Biochemist: What are the target and the starting design, and how do they fit together?

Structural biologist: The target is a PilZ domain-containing protein from Pseudomonas: MFASTQPLVVDELFMSLSERRFQRYHLTPGAFSRQRIRGTGLLAGIKGWKDCRVKDMSVAGALILAKQEHQLGSKIEVELETTDGTRMVFLGEVVNLGKDHNSNEHKIGMKIQAPKGGSAEAEFLDSLESRFKASA

The starting design is a 79-residue minibinder: MPLREEELTPQERRAYRAFRRRMRRLLRRHPRLSLLSFQRAFLGIAEEVIAGIDIEDELRFLRFLYREGMREYERVQRQ

Predicted complex (target, then binder):
């Protein structure tokens, strides 16, 4: 007899799979040789890349510390370069703003635009668990 | 302990209100939505409302949103 337990099993399986998508991992700063942020648009070419630190990341979002202010709703790019030289640029939108009391920097909540399949960016997001599981 | 609405931080409460508004709109427009379609819509809405916000316990908050969304879904299905 399985009818009375089927909705619970489906909900729990759904939530288990969904939790992997939303799980955030703290990024180890030593894993990267470069972390930078910039806005997009005409002023981005003039202002250029600025240093940042990606505090944590999921498949769909990132929490970034930066000295420069960014506006809600603006489009941004975040560059990560691993110590072995792999360069990645994540596109997204600022969806939340705050202040980090420890560093007195801006906290920037980014919604990540899904990268193209097969890209270095997509592979990196798919590998967050294996790279940073101990930091979860 | 399951997260309760009164325990939400201000940022979490704003995300929950946006989620609730969007979920109620969806269910009003699709009152006979299948469970699978509901679950897909839940993921899309949840992804947008929680992306990049400062949440104390992301998985606990996600489970709270799902519980709230499922409650509304079940209520609409009974009508």
């Amino acid at each position: 007899m399985f009818a009375s337990t089927q909705p619970l099993v489906v909900d729990e399986l759904f939530m288990s799979l969904s939790e992997r998508r939303f799980q955030r991992y703290h990024l180890t700063p030593g894993a990267f040789s470069r972390q930078r942020i910039r806005g997009t648009g005409l002023l981005a070419g003039i202002k250029g890349w600025k240093d940042c630190r990606v505090k944590d990341m999921s498949v769909a979002g990132a929490l970034i510390l930066a000295k420069q202010e960014h506006q809600l709703g603006s489009k941004i790019e975040v560059e990560l370069e691993t110590t072995d030289g792999t360069r990645m640029v994540f596109l997204g939108e600022v969806v939340n703003l705050g202040k980090d009391h420890n560093s007195n920097e801006h906290k920037i909540g980014m919604k990540i635009q899904a990268p193209k399949g097969g890209s270095a960016e997509a592979e990196f997001l798919d590998s967050l668990e294996s790279r940073f599981k101990a930091s979860a | 302990m399951p997260l309760r609405e009164e325990e939400l931080t201000p940022q979490e409460r704003r995300a929950y209100r946006a989620f609730r508004r969007r979920m109620r709109r969806l269910l009003r427009r699709h009152p006979r939505l299948s469970l699978l379609s509901f679950q897909r819509a839940f993921l899309g809405i949840a992804e947008e409302v929680i992306a990049g916000i400062d949440i104390e316990d992301e998985l606990r908050f996600l489970r709270f949103l799902y519980r709230e969304g499922m409650r509304e879904y079940e209520r609409v299905q009974r009508q």

All structures and binding effects here are computed estimates, untested by experiment. The binder's second and third helices lie against a target helix bearing F14, M15, E19, R21 and F22. The binder loop between them reaches the target's loop residue R24 and strand residues N96, K107 and K111.

Biochemist: Is L43H, in the binder's second helix, predicted to enhance binding?

Structural biologist: No, it reduces predicted binding. L43 rests against the target's F14 and F22, while the histidine variant cannot be placed reliably. In this design, a more polar side chain may be a poor substitute beside those aromatic rings.

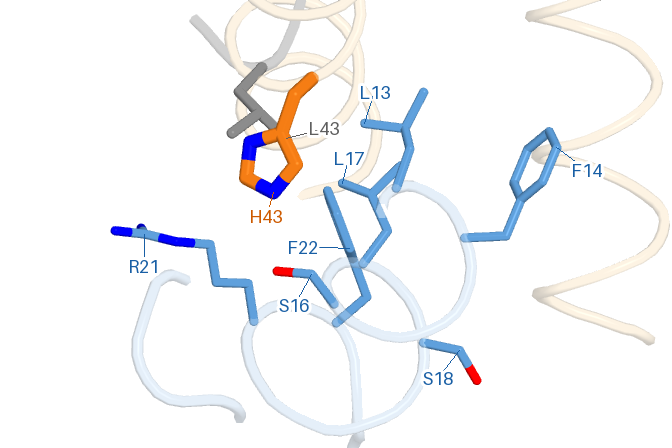
L43H near target F14, S18, R21 and F22, with the old side chain gray, the new one orange and target residues blue. Each close-up shows one of several predicted models, with close polar atoms joined by dashes; a bond that most other predictions lack is treated as absent in the text.

Biochemist: With E47D in that helix, would you expect a stronger or weaker binder?

Structural biologist: Weaker, by prediction. E47 forms a salt bridge with the target's R21 and touches F22 and A60. Aspartate keeps the charge with less reach, which may matter here, but the variant's position is too uncertain to tell.

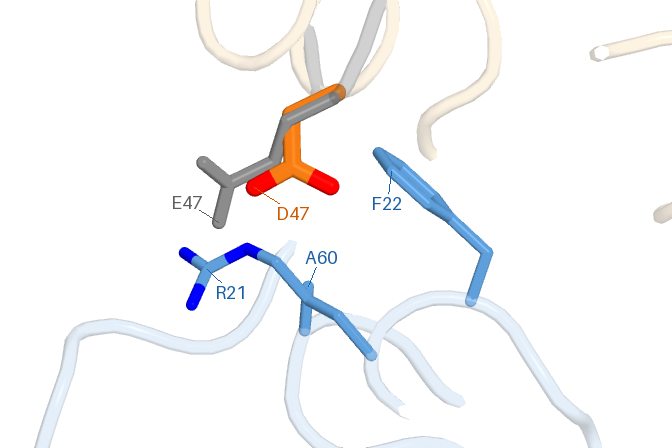
E47D overlaid on the parent's pose, with target R21, F22 and A60.

Biochemist: Do A46K and A51G together impair modelled binding?

Structural biologist: Yes, it is impaired. Helical A46 sits against the target's F22, while A51, in the loop, touches K111 and hydrogen-bonds to N96 through the backbone. No dependable arrangement emerges for the variant. Lysine might crowd F22, or glycine might loosen the loop.

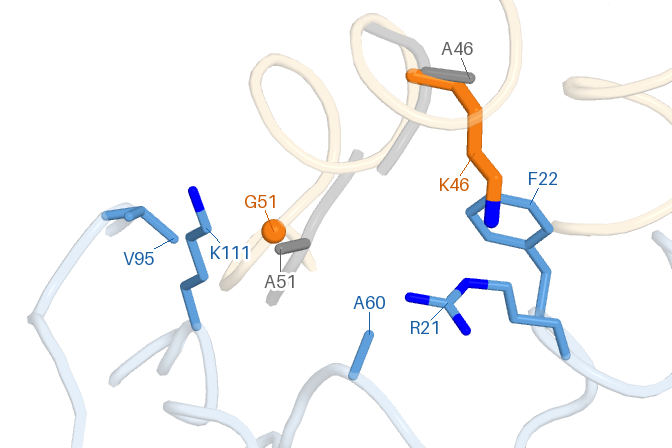
A46K and A51G overlaid on the parent's pose, with target F22, V95 and K111.

Biochemist: Is E47K with D54T a predicted improvement over the parent?

Structural biologist: No, it's a predicted step backward. E47 pairs with the target's R21, and the loop's D54 with K107. Reversing one charge and removing the other plausibly costs both attractions, though the modelled complex is unreliable.

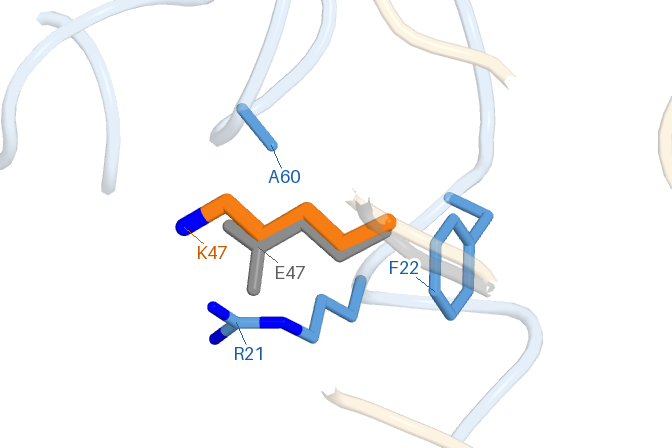
E47K overlaid on the parent's pose, with target R21, F22 and A60.

Biochemist: Do I53M in the loop and E58D in the third helix enhance computed binding?

Structural biologist: No, it is essentially unaltered. M53 keeps the backbone hydrogen bond to the target's R24 but loses isoleucine's contact with N96. D58 still lies against R24 and adds a salt bridge to it. Gain and loss may cancel, and the starting design remains the parent.

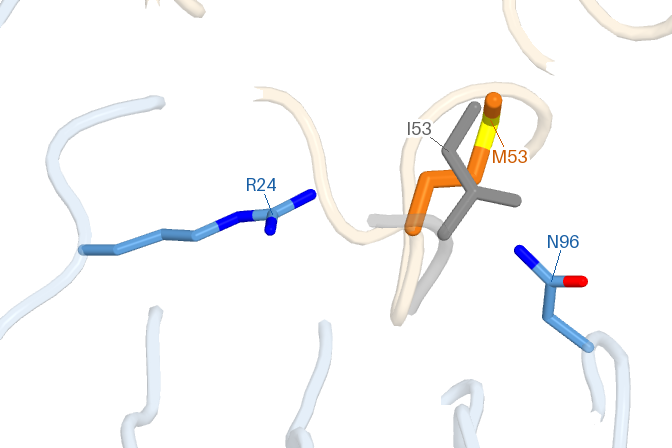
I53M with target R24 and N96.

Biochemist: Would I53V with L62V make a stronger or weaker binder in the predictions?

Structural biologist: Stronger, by prediction, so both mutations are carried forward. V53 retains the backbone bond to the target's R24 and lets go of N96. In the third helix, L62 touches M15, E19 and F22, whereas V62 touches only F22. Lost contacts don't explain a gain, though smaller side chains might let the helices settle better.

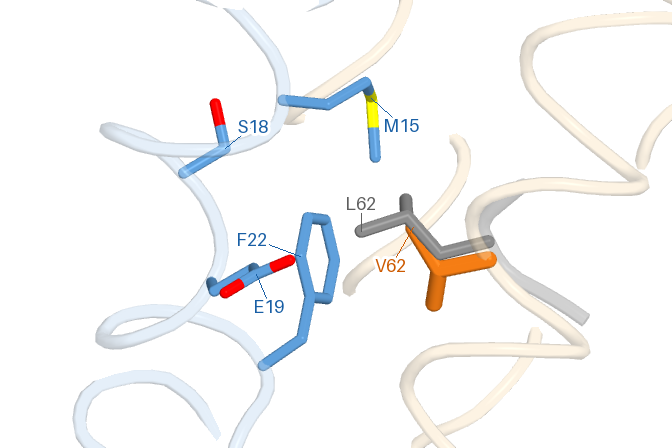
L62V with target M15, E19 and F22.

Biochemist: Are Q39R and L43E, both in the second helix, expected to impair binding?

Structural biologist: Yes, modelled binding is impaired. Both positions stay against the target's F14. R39 adds a salt bridge to D11, and E43 gains a hydrogen bond to S18 but loses leucine's contact with F22. The cost of putting a charge beside aromatic rings may outweigh the new bonds, although this trial doesn't separate the mutations.

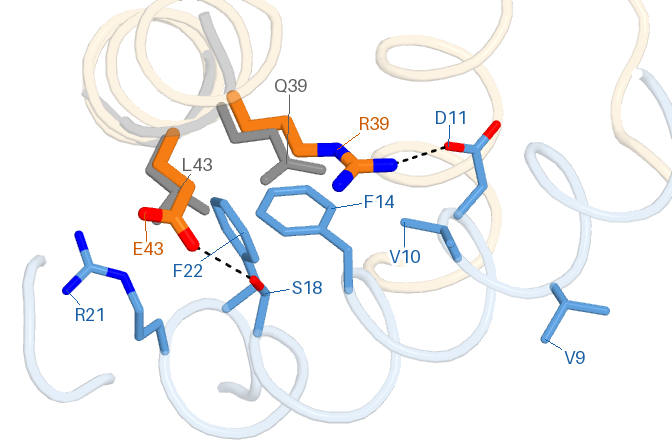
Q39R and L43E with target D11, F14, S18 and F22.

Biochemist: Does L59M, in the third helix, improve on the parent's predicted binding?

Structural biologist: No, it comes out on par, and leucine stays. In this parent L59 touches the target's E19 and F22, while methionine keeps only E19. That particular contact with F22 seems dispensable.

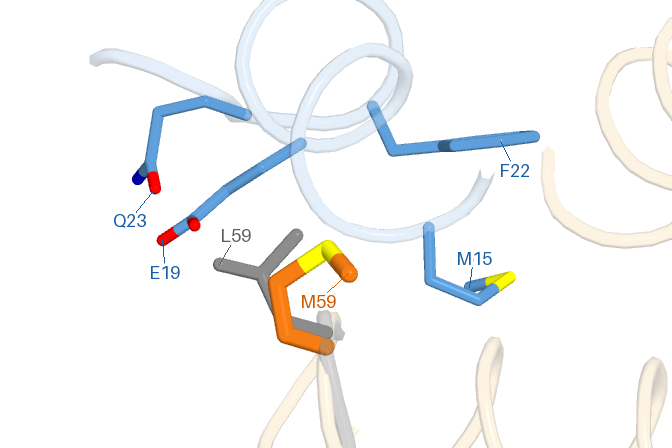
L59M with target E19 and F22.

Biochemist: Is E47D combined with E58D predicted to enhance binding?

Structural biologist: Yes, it enhances predicted binding, and both join the parent. D47 keeps the salt bridge to the target's R21 while withdrawing from F22 and A60. D58 keeps the contact and salt bridge that E58 has with R24 in this parent, and adds a hydrogen bond to R24's backbone. The binder's A51 also reaches G109.

Shorter acids may allow a closer fit, but neither gets sole credit. E47D alone is unfavorable in the starting design, so its neighbors evidently matter.

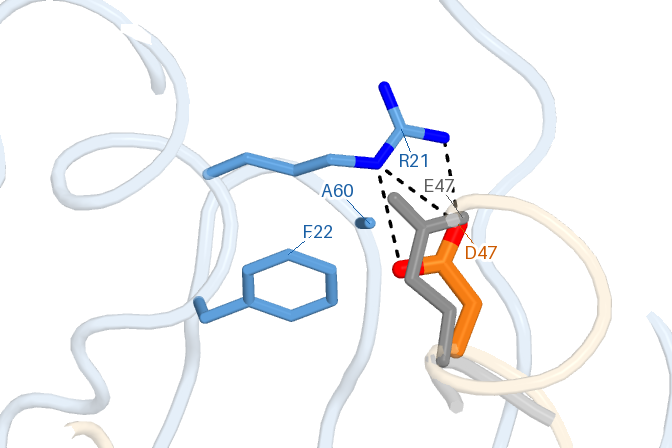
E47D with target R21, F22 and A60.

Biochemist: With D47N and Y66V, would you expect a stronger or weaker binder?

Structural biologist: Much weaker, by prediction, with no trustworthy placement. Asparagine lacks the charge that pairs D47 with the target's R21. In the third helix, Y66 hydrogen-bonds to D11 and covers F14 and M15, whereas valine has neither the hydroxyl nor the reach. Either loss could be responsible.

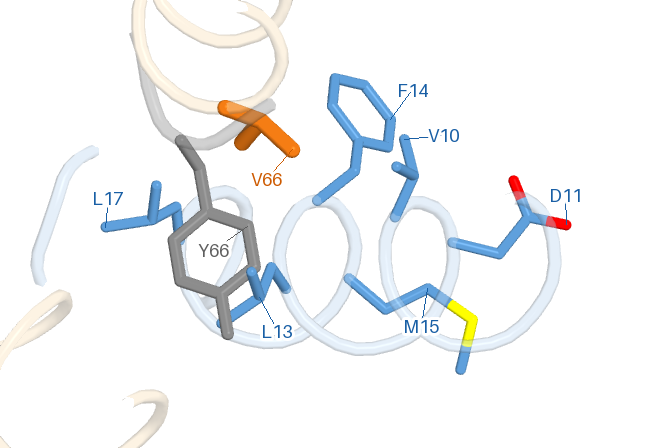
Y66V with target D11, F14 and M15.

Biochemist: Does I50D, at the end of the second helix, impair computed binding?

Structural biologist: Yes, it is severely impaired. I50 leans on the target's F22 and makes a backbone hydrogen bond to R24. The variant has no well-defined position, probably because aspartate replaces a hydrophobic contact with a charge that is costly to bury.

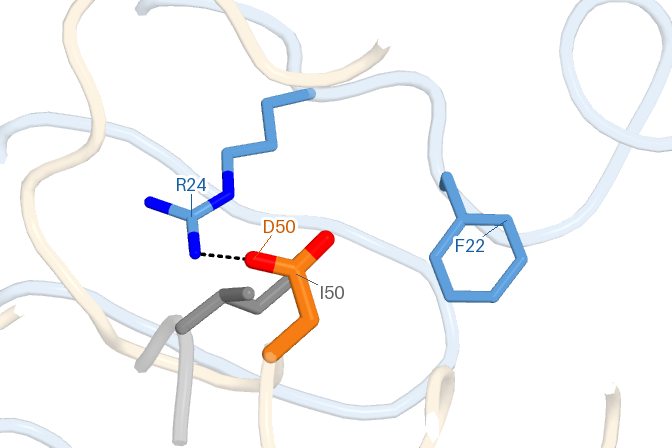
I50D with target F22 and R24.

Biochemist: Is D47E with V53A a predicted improvement over the parent?

Structural biologist: No, the prediction is a step backward. E47 keeps the salt bridge to the target's R21 and regains F22 and A60, while A53 preserves the backbone bond to R24. Elsewhere, the binder's E48 loses a backbone hydrogen bond to N96, and A51 leaves G109. That suggests a poorer fit against the strands, from either mutation or both.

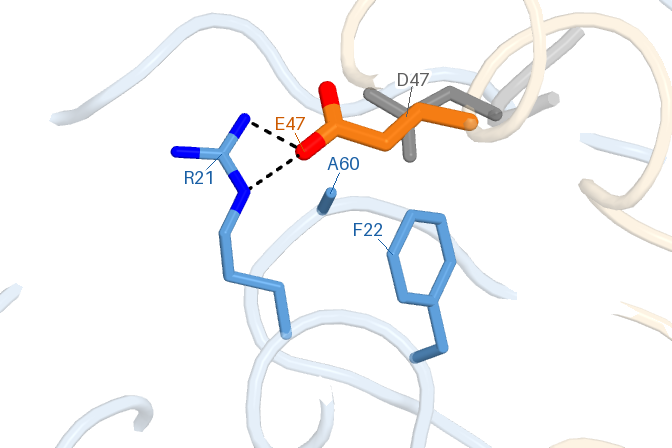
D47E with target R21, F22 and A60.

Biochemist: Do L43E and G52W enhance modelled binding?

Structural biologist: No, they reduce it sharply, and the complex is poorly defined. L43 now lies against the target's F14, R21 and F22, where a charge may again be unwelcome. G52, in the loop, only grazes R24, A62, L63, K107 and G109. Tryptophan may not fit among so many neighbors, or the turn may need glycine's flexibility.

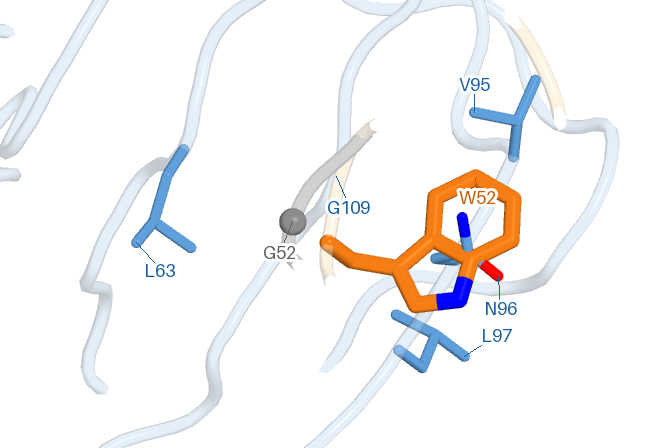
G52W overlaid on the parent's pose, with target L63, N96 and G109.

Biochemist: Would L43M with D54Y be a stronger or weaker binder in the predictions?

Structural biologist: Far weaker, by prediction. Methionine is hydrophobic but more flexible than the leucine against the target's F14, R21 and F22. Tyrosine adds bulk and cannot replace D54's salt bridge to K107. Without a reliable arrangement, I can't divide the blame.

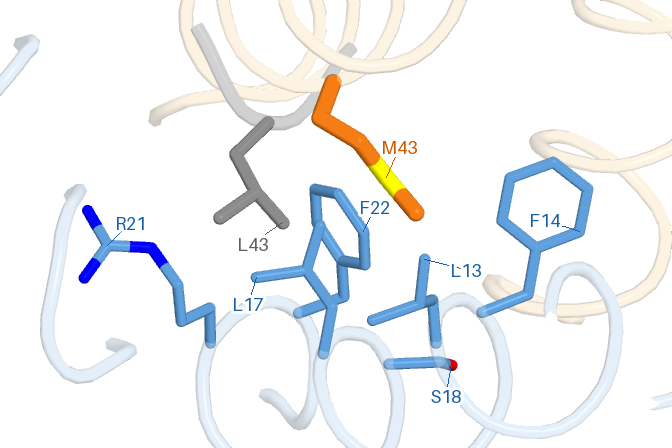
L43M with target F14, R21 and F22.

Biochemist: Is L43H expected to impair binding in the present parent?

Structural biologist: No, it greatly improves predicted binding and is kept. H43 retains leucine's contacts with the target's F14, R21 and F22, and also touches and hydrogen-bonds to S18. The binder's D47 gains contact with F22 and K111. Meanwhile, I50 loses its backbone bond to R24, L59 leaves F22, and R63 loses a salt bridge to E12.

Histidine seems to suit this spot by offering both a flat ring and a polar nitrogen. Since the same mutation is unfavorable in the starting design, the intervening changes presumably let it sit productively.

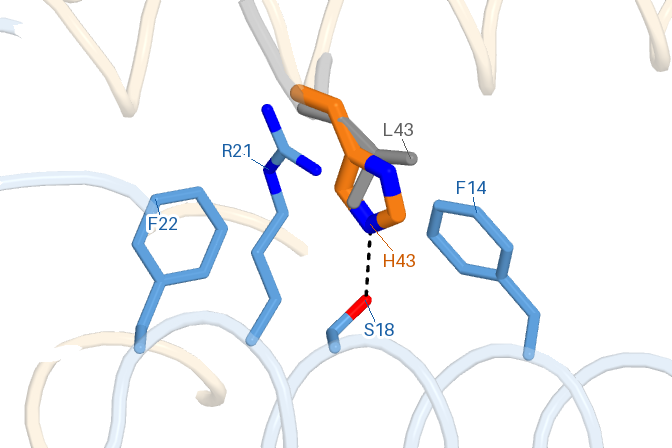
L43H with target F14, S18, R21 and F22.

Biochemist: Is H43F with D47W a predicted improvement over the parent?

Structural biologist: No, it's a large predicted step backward. F43 keeps the target's R21 and F22 but loses F14 and S18, hydrogen bond included. W47 spreads over F22, S58, A60, G61 and K111 and hydrogen-bonds to A60's backbone, but gives up the R21 salt bridge. The binder's I50 regains its backbone bond to R24 but leaves F22, and I55 leaves R24. The extra bulk seems not to compensate for the polar pairings lost.

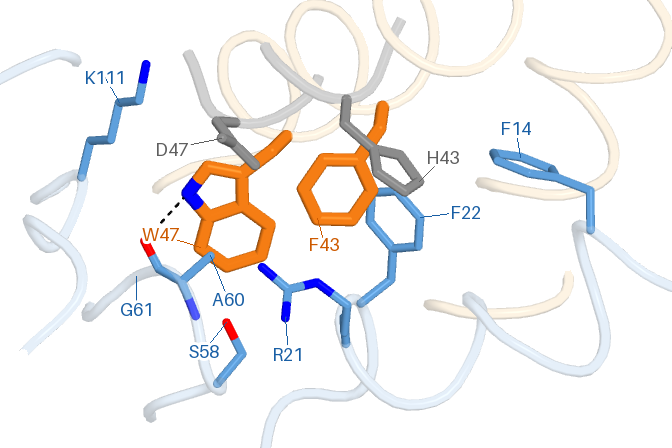
H43F and D47W with target F14, R21, F22, A60 and K111.

Biochemist: Which design comes out best overall?

Structural biologist: The one carrying L43H, E47D, I53V, E58D and L62V: MPLREEELTPQERRAYRAFRRRMRRLLRRHPRLSLLSFQRAFHGIADEVIAGVDIEDDLRFVRFLYREGMREYERVQRQ

It is predicted to bind far better than the starting design, and its interface is modelled with confidence.

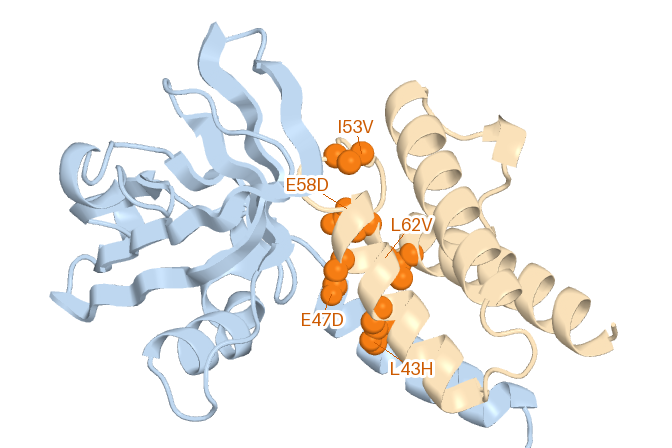
The whole final complex, with the target pale blue, the binder pale orange and side chains that differ from the start as orange spheres.

Biochemist: What does this target want from a binder?

Structural biologist: The predictions favor covering the target's F14, M15 and F22 with largely nonpolar side chains. The binder's F42 and Y66 lie on F14, with Y66 also touching M15 and hydrogen-bonding to D11. A46, I50 and V62 surround F22. Histidine at 43 spans both target rings and bonds to S18, but is favored only with the other retained mutations present.

Around that patch, they favor complementary charges: binder D47 with target R21, D58 with R24, E48 with K111, and R63 with E19. The preferred loop has compact residues at 51 to 53, with backbone bonds to the target's N96 and R24.

The clearest thing to avoid is an acid at 50. From paired mutations, the predictions also caution against glutamate at 43, bulk at 46 or 52, losing the acid at 47 or 54, and shrinking Y66. Extra contacts alone don't ensure better predicted binding, and a mutation rejected in one parent can deserve another trial once its neighbors change.